Interviewer: The target is a bacterial NADPH azoreductase, with this sequence: MNENRIKILAISGSLRSNSSNTALVRAIANLSPKNIEFTIYNGLGDLPHFNPDIDIDDNEPPAVKDLRTQLKEADGVLLCTPEYANGVPGVLKNALDWIVSSGEFVNKPVAVISASPHPLGGEKAHASLLLTLNMVSAEVVEGGTLIIPFINLKLKEGVMDPGTAEDLKSVLHALIQAIRVH

The starting minibinder, our first template, is: HINWVKNMTVDEAKRSLDSMQRMLNQGVDEAFLEAFMDFVEQGEEKFTDPEVQRRIAAFRRDVEAALRRVRQ

Predicted complex (target, then binder):
């Protein structure tokens, strides 16, 4: 394996196997250049509810340790979120809560995508996620944010609208470029 | 049946119209046009703001014209 490969960890904020956001992350993986190690995080549903009483150095829950290890090893992170009840999904916020103390997002290049069926594309979840990422000192990259309205019409059974594909390529290339100069 | 306008503010309606108009100008298929008409109908009922009403009326005309073209 080439040790110089850029490693991107992608996280969908939805647990649903048929969610548009999970399908979107898979579609982004297929757009990724072959020299990028693109990994989709699959442990979101296994994380315990955040509880600072059990966030103990060297004794954190195993699922939390796994998340922190994958984040630490990633050169950059791509977050793709739906909007649930005008906000970031609880499971995604829970994952971020576990990272506050451990700091794996500090200076981490991050791209942020929101996608929803709504005309506003999840803009409230998107804005809230940016506030959380700023608080944990993530580096949200220039050109690395995107809001996708009407996702159910733009991505059907893995077939993506060409304009949306170009927007995703642009975000992905901005993230890759930021990682290279980091 | 999707309720596009539930709890939507006037500013959010204006931004939604901007978003949909950009998509319409780039070209969209009939499924998008039908969703846009659902938004128009719901927005006409919900909003009394004169600027939103004017913009919804203008957008309706553009969507209806596009629907006629794709259905011919």
């Amino acid at each position: 394996m080439n040790e110089n490969r850029i490693k991107i960890l992608a996280i969908s904020g939805s647990l649903r196997s048929n969610s548009s956001n999970t399908a979107l992350v898979r579609a982004i993986a297929n757009l990724s250049p072959k020299n990028i190690e693109f990994t989709i995080y699959n442990g979101l549903g296994d994380l315990p509810h955040f509880n600072p009483d059990i966030d103990i150095d060297d004794n954190e829950p195993p699922a939390v340790k796994d998340l922190r290890t994958q984040l630490k090893e990633a050169d950059g992170v791509l977050l793709c979120t739906p909007e649930y009840a005008n906000g970031v999904p609880g499971v995604l916020k829970n994952a971020l809560d576990w990272i506050v103390s451990s700091g794996e997002f500090v200076n981490k290049p991050v791209a942020v995508i929101s996608a929803s069926p709504h005309p506003l594309g999840g803009e409230k979840a998107h804005a809230s996620l940016l506030l959380t990422l700023n608080m944990v000192s993530a580096e949200v990259v220039e050109g690395g944010t995107l809001i996708i309205p009407f996702i159910n019409l733009k991505l059907k059974e893995g077939v993506m609208d060409p304009g949306t594909a170009e927007d995703l390529k642009s975000v992905l290339h901005a993230l890759i470029q930021a990682i290279r100069v980091h | 049946h999707i309720n596009w306008v539930k709890n939507m503010t006037v500013d959010e309606a204006k931004r939604s119209l901007d978003s949909m108009q950009r998509m319409l100008n780039q070209g969209v298929d009939e499924a998008f046009l039908e969703a846009f008409m659902d938004f128009v109908e719901q927005g006409e009922e919900k909003f009394t703001d004169p600027e939103v009403q004017r913009r919804i009326a203008a957008f309706r005309r553009d969507v209806e014209a596009a629907l006629r073209r794709v259905r011919q």

Designer: All structures and changes in binding discussed here are computed predictions, unconfirmed by measurement.

Interviewer: Would the F32A variant outcompete the template for the target?

Designer: Plausibly not; they are predicted to be evenly matched. F32, in the binder's second helix, rests against the target's F150, L153 and K154, whereas alanine only grazes L153. New contacts elsewhere may compensate: binder M8 meets target L120, and binder D29 forms a salt bridge with target K156. The template keeps F32.

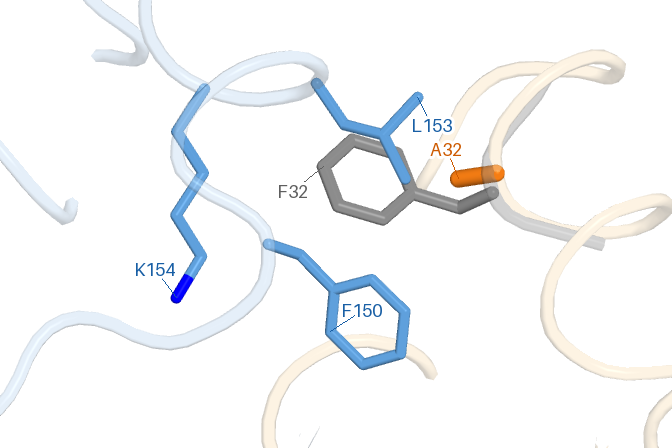
F32A beside target F150, L153 and K154, with the old side chain in gray, the new one in orange and target residues in blue. Each close-up shows one of several predicted models, with close polar atoms joined by dashes; the text counts only contacts that most of the models share.

Interviewer: With F32K at the same position, does binding go down?

Designer: Yes, it is predicted to go down. Lysine keeps contact with target L153 and forms a salt bridge with D161, but gives up F150 and K154. Since alanine is tolerated, losing the ring seems an insufficient explanation. A positive charge may be unwelcome near the target's K154.

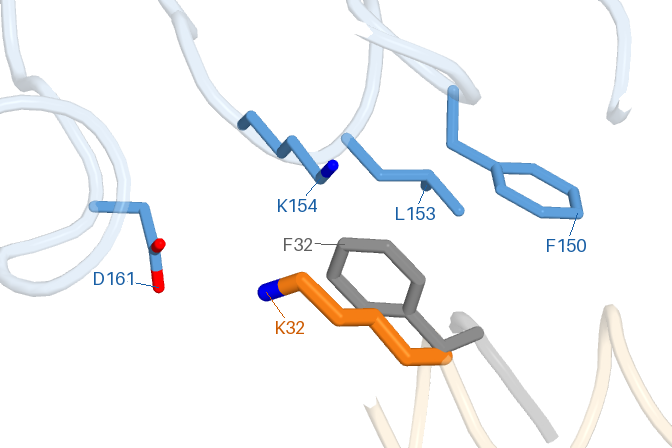
F32K with target F150, L153, K154 and D161.

Interviewer: After R15W, does the binder hold the target more or less avidly?

Designer: Less avidly, the prediction suggests. R15, in the binder's first helix, makes a salt bridge with target E123. Tryptophan trades it for nonpolar contact with target L120, I147 and P149, while binder W4 loses touch with target F150. The added packing apparently fails to repay those losses.

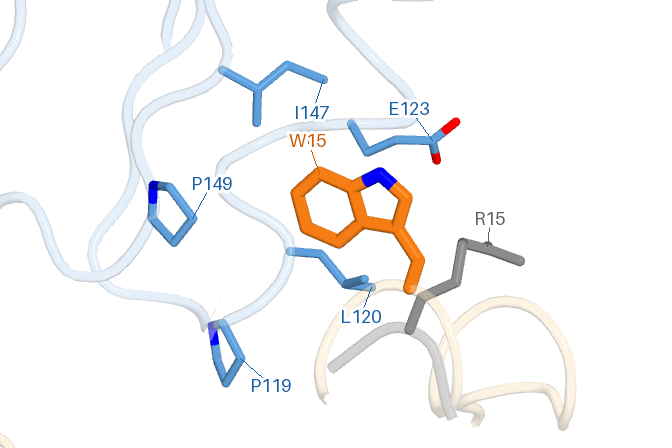
R15W with target P119, L120, E123, I147 and P149.

Interviewer: Would F36L, in the second helix, outcompete the template?

Designer: No, it would be expected to lose. Both side chains lie against target F150, but leucine is smaller and may cover that aromatic ring less well than phenylalanine does. Other contacts shift too, with binder W4 leaving target P117, so the cause may not be entirely local.

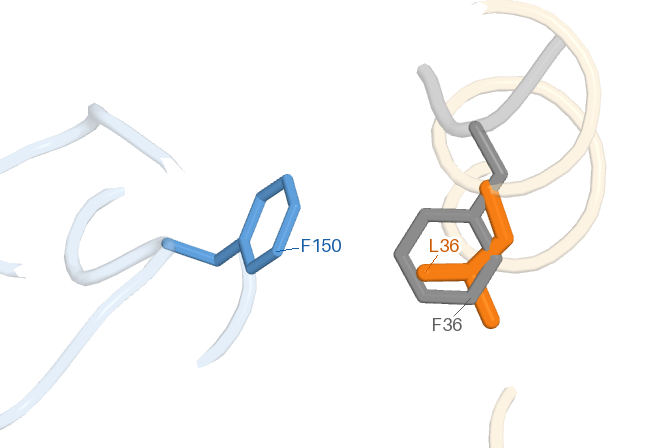
F36L with target F150.

Interviewer: Does the M23F replacement lower binding?

Designer: Yes, predicted binding falls. From the first helix, the binder's methionine reaches target F150 and K154. Phenylalanine keeps both and adds P149, so the contacts alone don't explain the decline. Perhaps a rigid ring fits this spot less comfortably than a flexible chain.

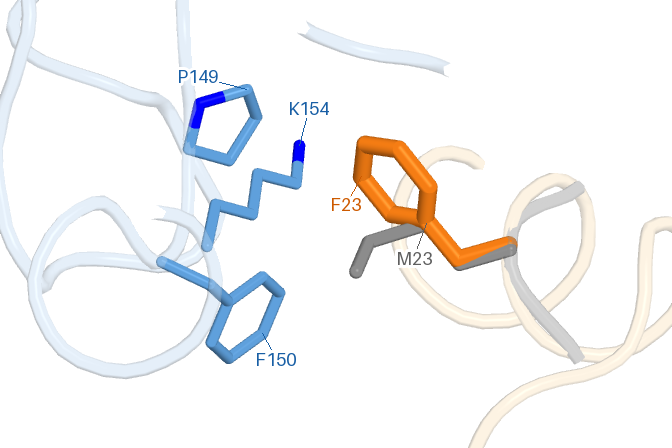
M23F with target P149, F150 and K154.

Interviewer: Is binding more or less avid after F39D?

Designer: Far less avid, according to the prediction. F39, in the binder's second helix, sits against target P119. With aspartate, the binder cannot be placed reliably, so there are no new contacts to read. Aromatic rings pair well with proline, and a small charged group is probably a poor substitute.

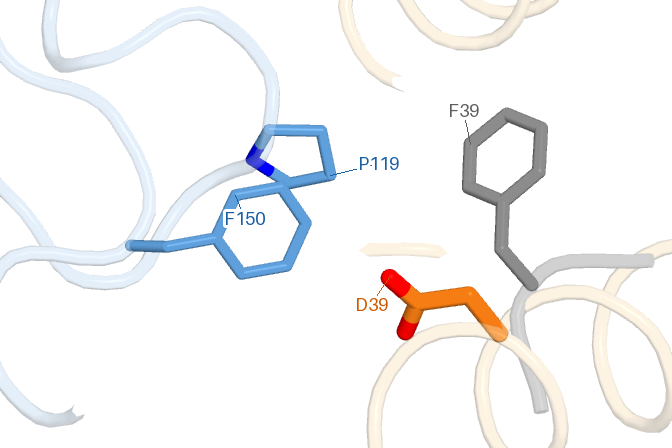
F39D with target P119 and F150.

Interviewer: Could F36K beat the template to the target?

Designer: No, it is predicted to lose by a wide margin, and no dependable bound arrangement emerges. The replacement removes a ring that meets target F150. I infer that lysine, whose charged tip favors water, is badly suited to this nonpolar contact.

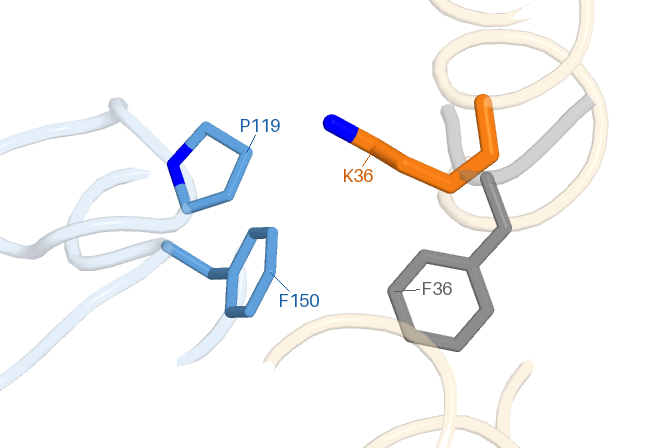
F36K with target P119 and F150.

Interviewer: Does binding drop with M23Y?

Designer: No, computed binding stays about level. Like phenylalanine, tyrosine adds target P149 to methionine's contacts with F150 and K154, but it also makes a hydrogen bond to K154. That bond may offset the cost of fitting a ring here. With no clear gain, M23 stays.

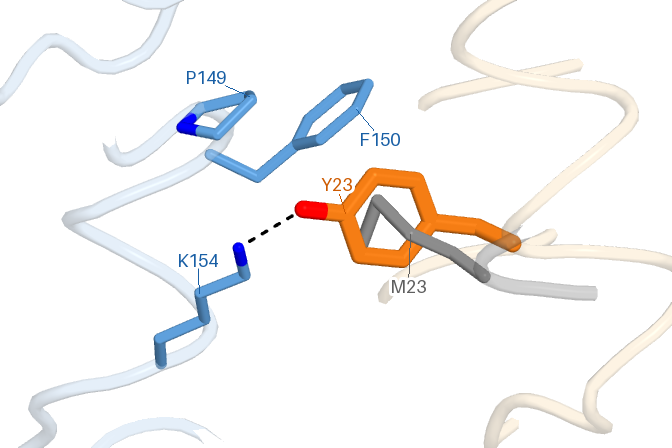
M23Y with target P149, F150 and K154.

Interviewer: Does A31F make the binder more or less avid?

Designer: Less avid, as modelled. A31, in the binder's second helix, only brushes target L153, and phenylalanine makes just glancing contact with L153 and K156. The extra bulk finds no real packing, although these contacts don't show why it should do harm.

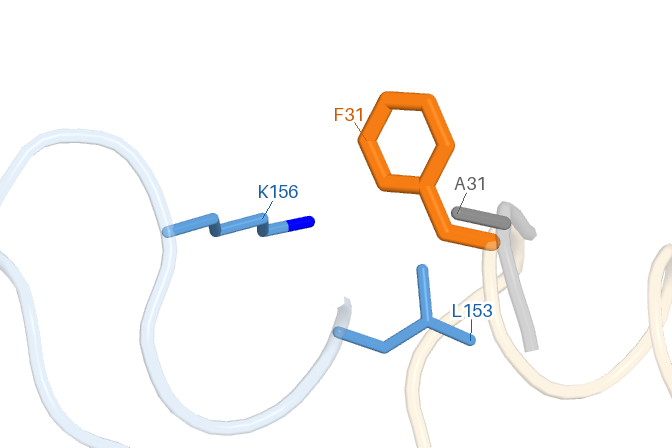
A31F with target L153 and K156.

Interviewer: Would the R15M variant outcompete the template?

Designer: No, the prediction has it losing. Methionine lies against target L120 but cannot make arginine's salt bridge to E123. Binder W4 also loses its contact with target P117 and its backbone hydrogen bond to H118. As with tryptophan, nonpolar contact seems a poor exchange for the charge pair.

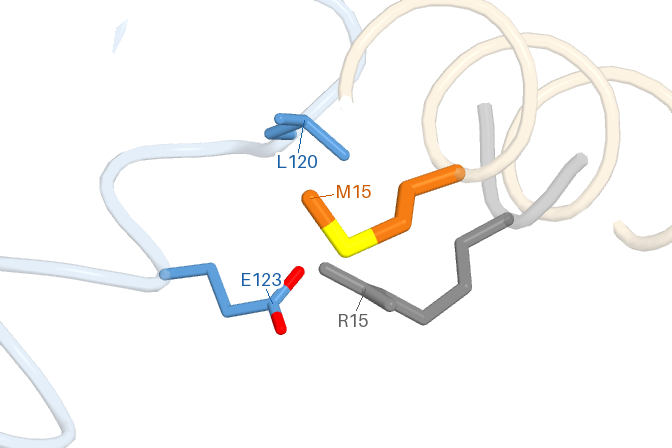
R15M with target L120 and E123.

Interviewer: After E12D, does binding go down?

Designer: No, it is predicted to go up instead, and this variant becomes the template. E12, in the binder's first helix, touches target L120 and forms a salt bridge with K124, but sits near the negatively charged E123. Aspartate, one carbon shorter, keeps both useful contacts and avoids E123 in this model. Reduced repulsion may explain the gain, which comes even though binder W4 loses its backbone hydrogen bond to target H118.

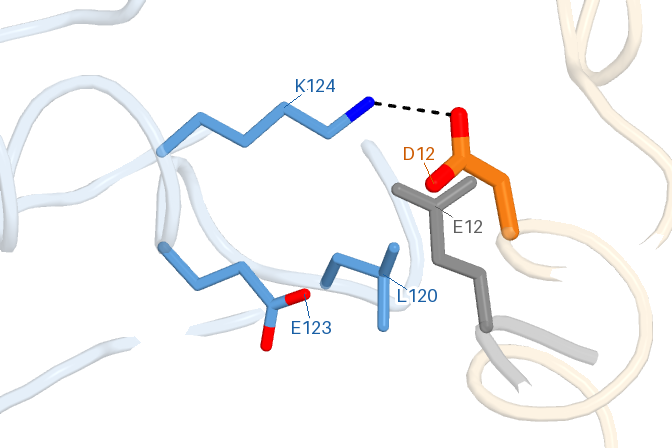
E12D with target L120, E123 and K124.

Interviewer: On that template, does A31W bind more or less avidly?

Designer: Much less avidly, by the prediction. Alanine and tryptophan both merely skim target L153 and K156, so the contacts leave the large drop unexplained. Taken with the phenylalanine variant, it suggests that this position tolerates big rings poorly.

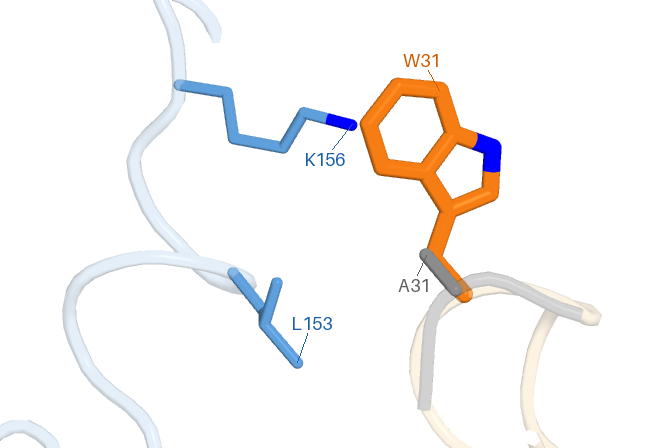
A31W with target L153 and K156.

Interviewer: Would N3S win out over the template?

Designer: Plausibly not; their predicted binding is about equal. This residue lies in the loop near the binder's N terminus, where asparagine and serine alike hardly reach target H118. Exchanging small polar groups at the fringe seems to matter little, and N3 is retained.

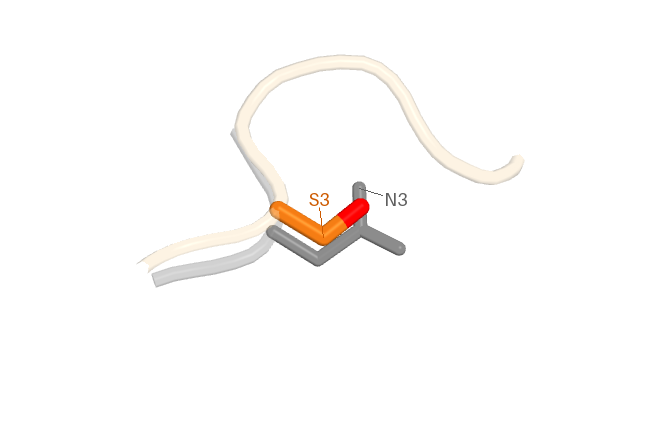
N3S, with no target residue close enough to be drawn.

Interviewer: Next door, does W4F weaken binding?

Designer: No, predicted binding rises greatly, so F4 joins D12 in the template. In that same binder loop, phenylalanine contacts target H118, P119 and F150, just as tryptophan does. The unchanged partners don't account for such a gain. One possibility is that the smaller ring settles more neatly among those three target rings.

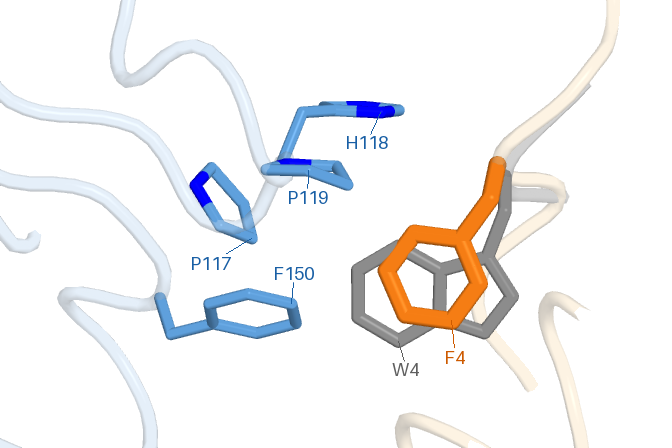
W4F with target P117, H118, P119 and F150.

Interviewer: After N7G, is the binder more or less avid?

Designer: Apparently neither; modelled binding looks unchanged. The binder's loop residue N7 has no lasting contact with the target, and glycine only just reaches target N86. There seems to be little interaction to lose by removing this side chain. The template keeps N7.

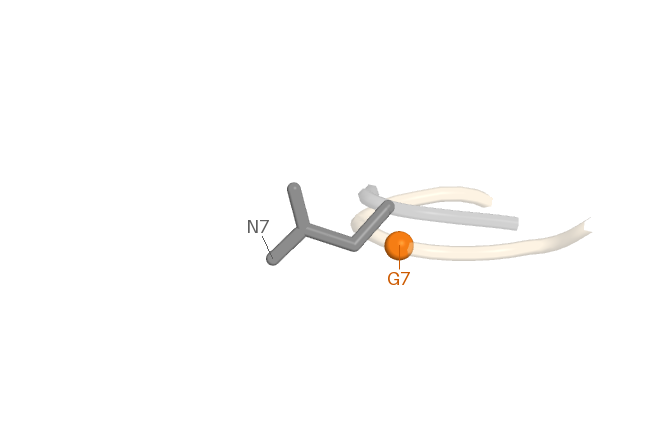
N7G, with no target residue near enough to be drawn.

Interviewer: Would D12L outcompete the template?

Designer: No, it is expected to lose heavily. In this template, binder D12 touches target L120 and pairs with K124. It is also near E123, so any relief from repulsion on shortening the side chain looks incomplete. Leucine removes the charge altogether and rests against K124, losing the salt bridge and the L120 contact. Those interactions seem to be worth much more than the repulsion costs.

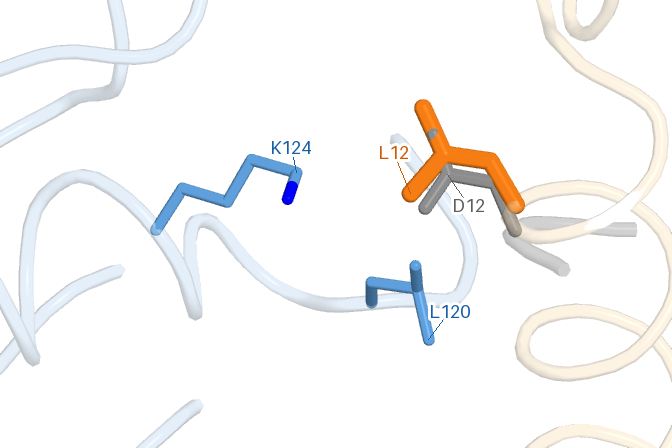
D12L with target L120 and K124.

Interviewer: Does binding fall with F36S?

Designer: Yes, it falls steeply in the prediction. Serine has no persistent target contact where phenylalanine meets F150, and binder F32 also loses touch with target K154. Alongside leucine and lysine, this suggests that position 36 needs both size and nonpolar character.

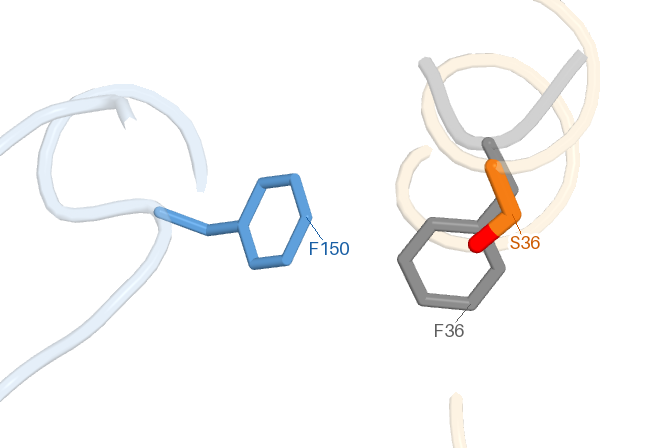
F36S with target F150.

Interviewer: With R15V, does the binder hold on more or less avidly?

Designer: Far less avidly, the prediction says. Here binder R15 lies against target L120 and bridges to E123, despite the nearby positive charge of K124. The valine variant yields no trustworthy placement. A short, uncharged side chain cannot form that salt bridge, which probably contributes to the loss.

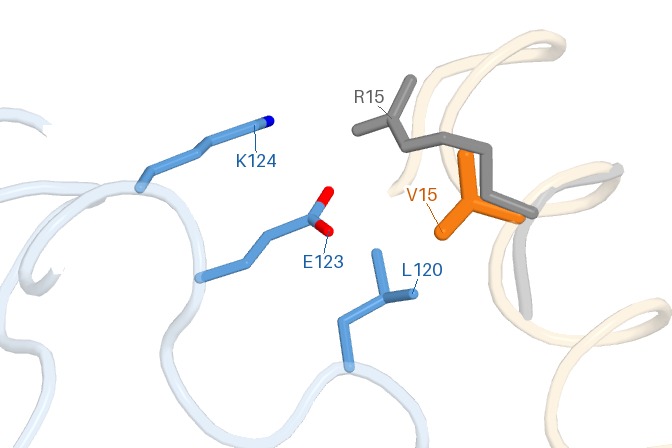
R15V laid onto the template's pose, with target L120, E123 and K124.

Interviewer: Which variant ranks highest overall?

Designer: The one carrying W4F and E12D, which is predicted to bind far better than the starting design and has a confidently modelled interface. Its sequence is: HINFVKNMTVDDAKRSLDSMQRMLNQGVDEAFLEAFMDFVEQGEEKFTDPEVQRRIAAFRRDVEAALRRVRQ

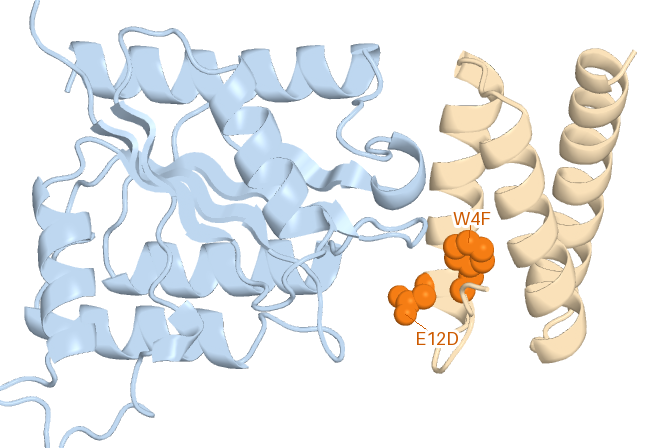
The whole final complex, with the target in pale blue, the binder in pale orange and the side chains changed by W4F and E12D as orange spheres.

Interviewer: What does this target want from a binder?

Designer: The predictions favor nonpolar cover over the target's P119 and F150. On the binder, that means phenylalanine at position 4, where it does much better than tryptophan, and at 36 and 39. M20, M23 and F32 extend that cover, though tyrosine is tolerated at 23 and alanine at 32. Binder S16 and A35 add packing, and S19 makes a hydrogen bond to the backbone of target P119, but no variant tests those three or M20.

Beside that patch, the predictions favor complementary charges: a short acidic side chain at binder position 12 for target K124, and arginine at 15 for target E123. They disfavor exchanging either charge for a hydrophobic group, putting aspartate at 39, or putting leucine, and especially serine or lysine, at 36. They also count against lysine at 32, phenylalanine at 23 and large aromatic rings at 31.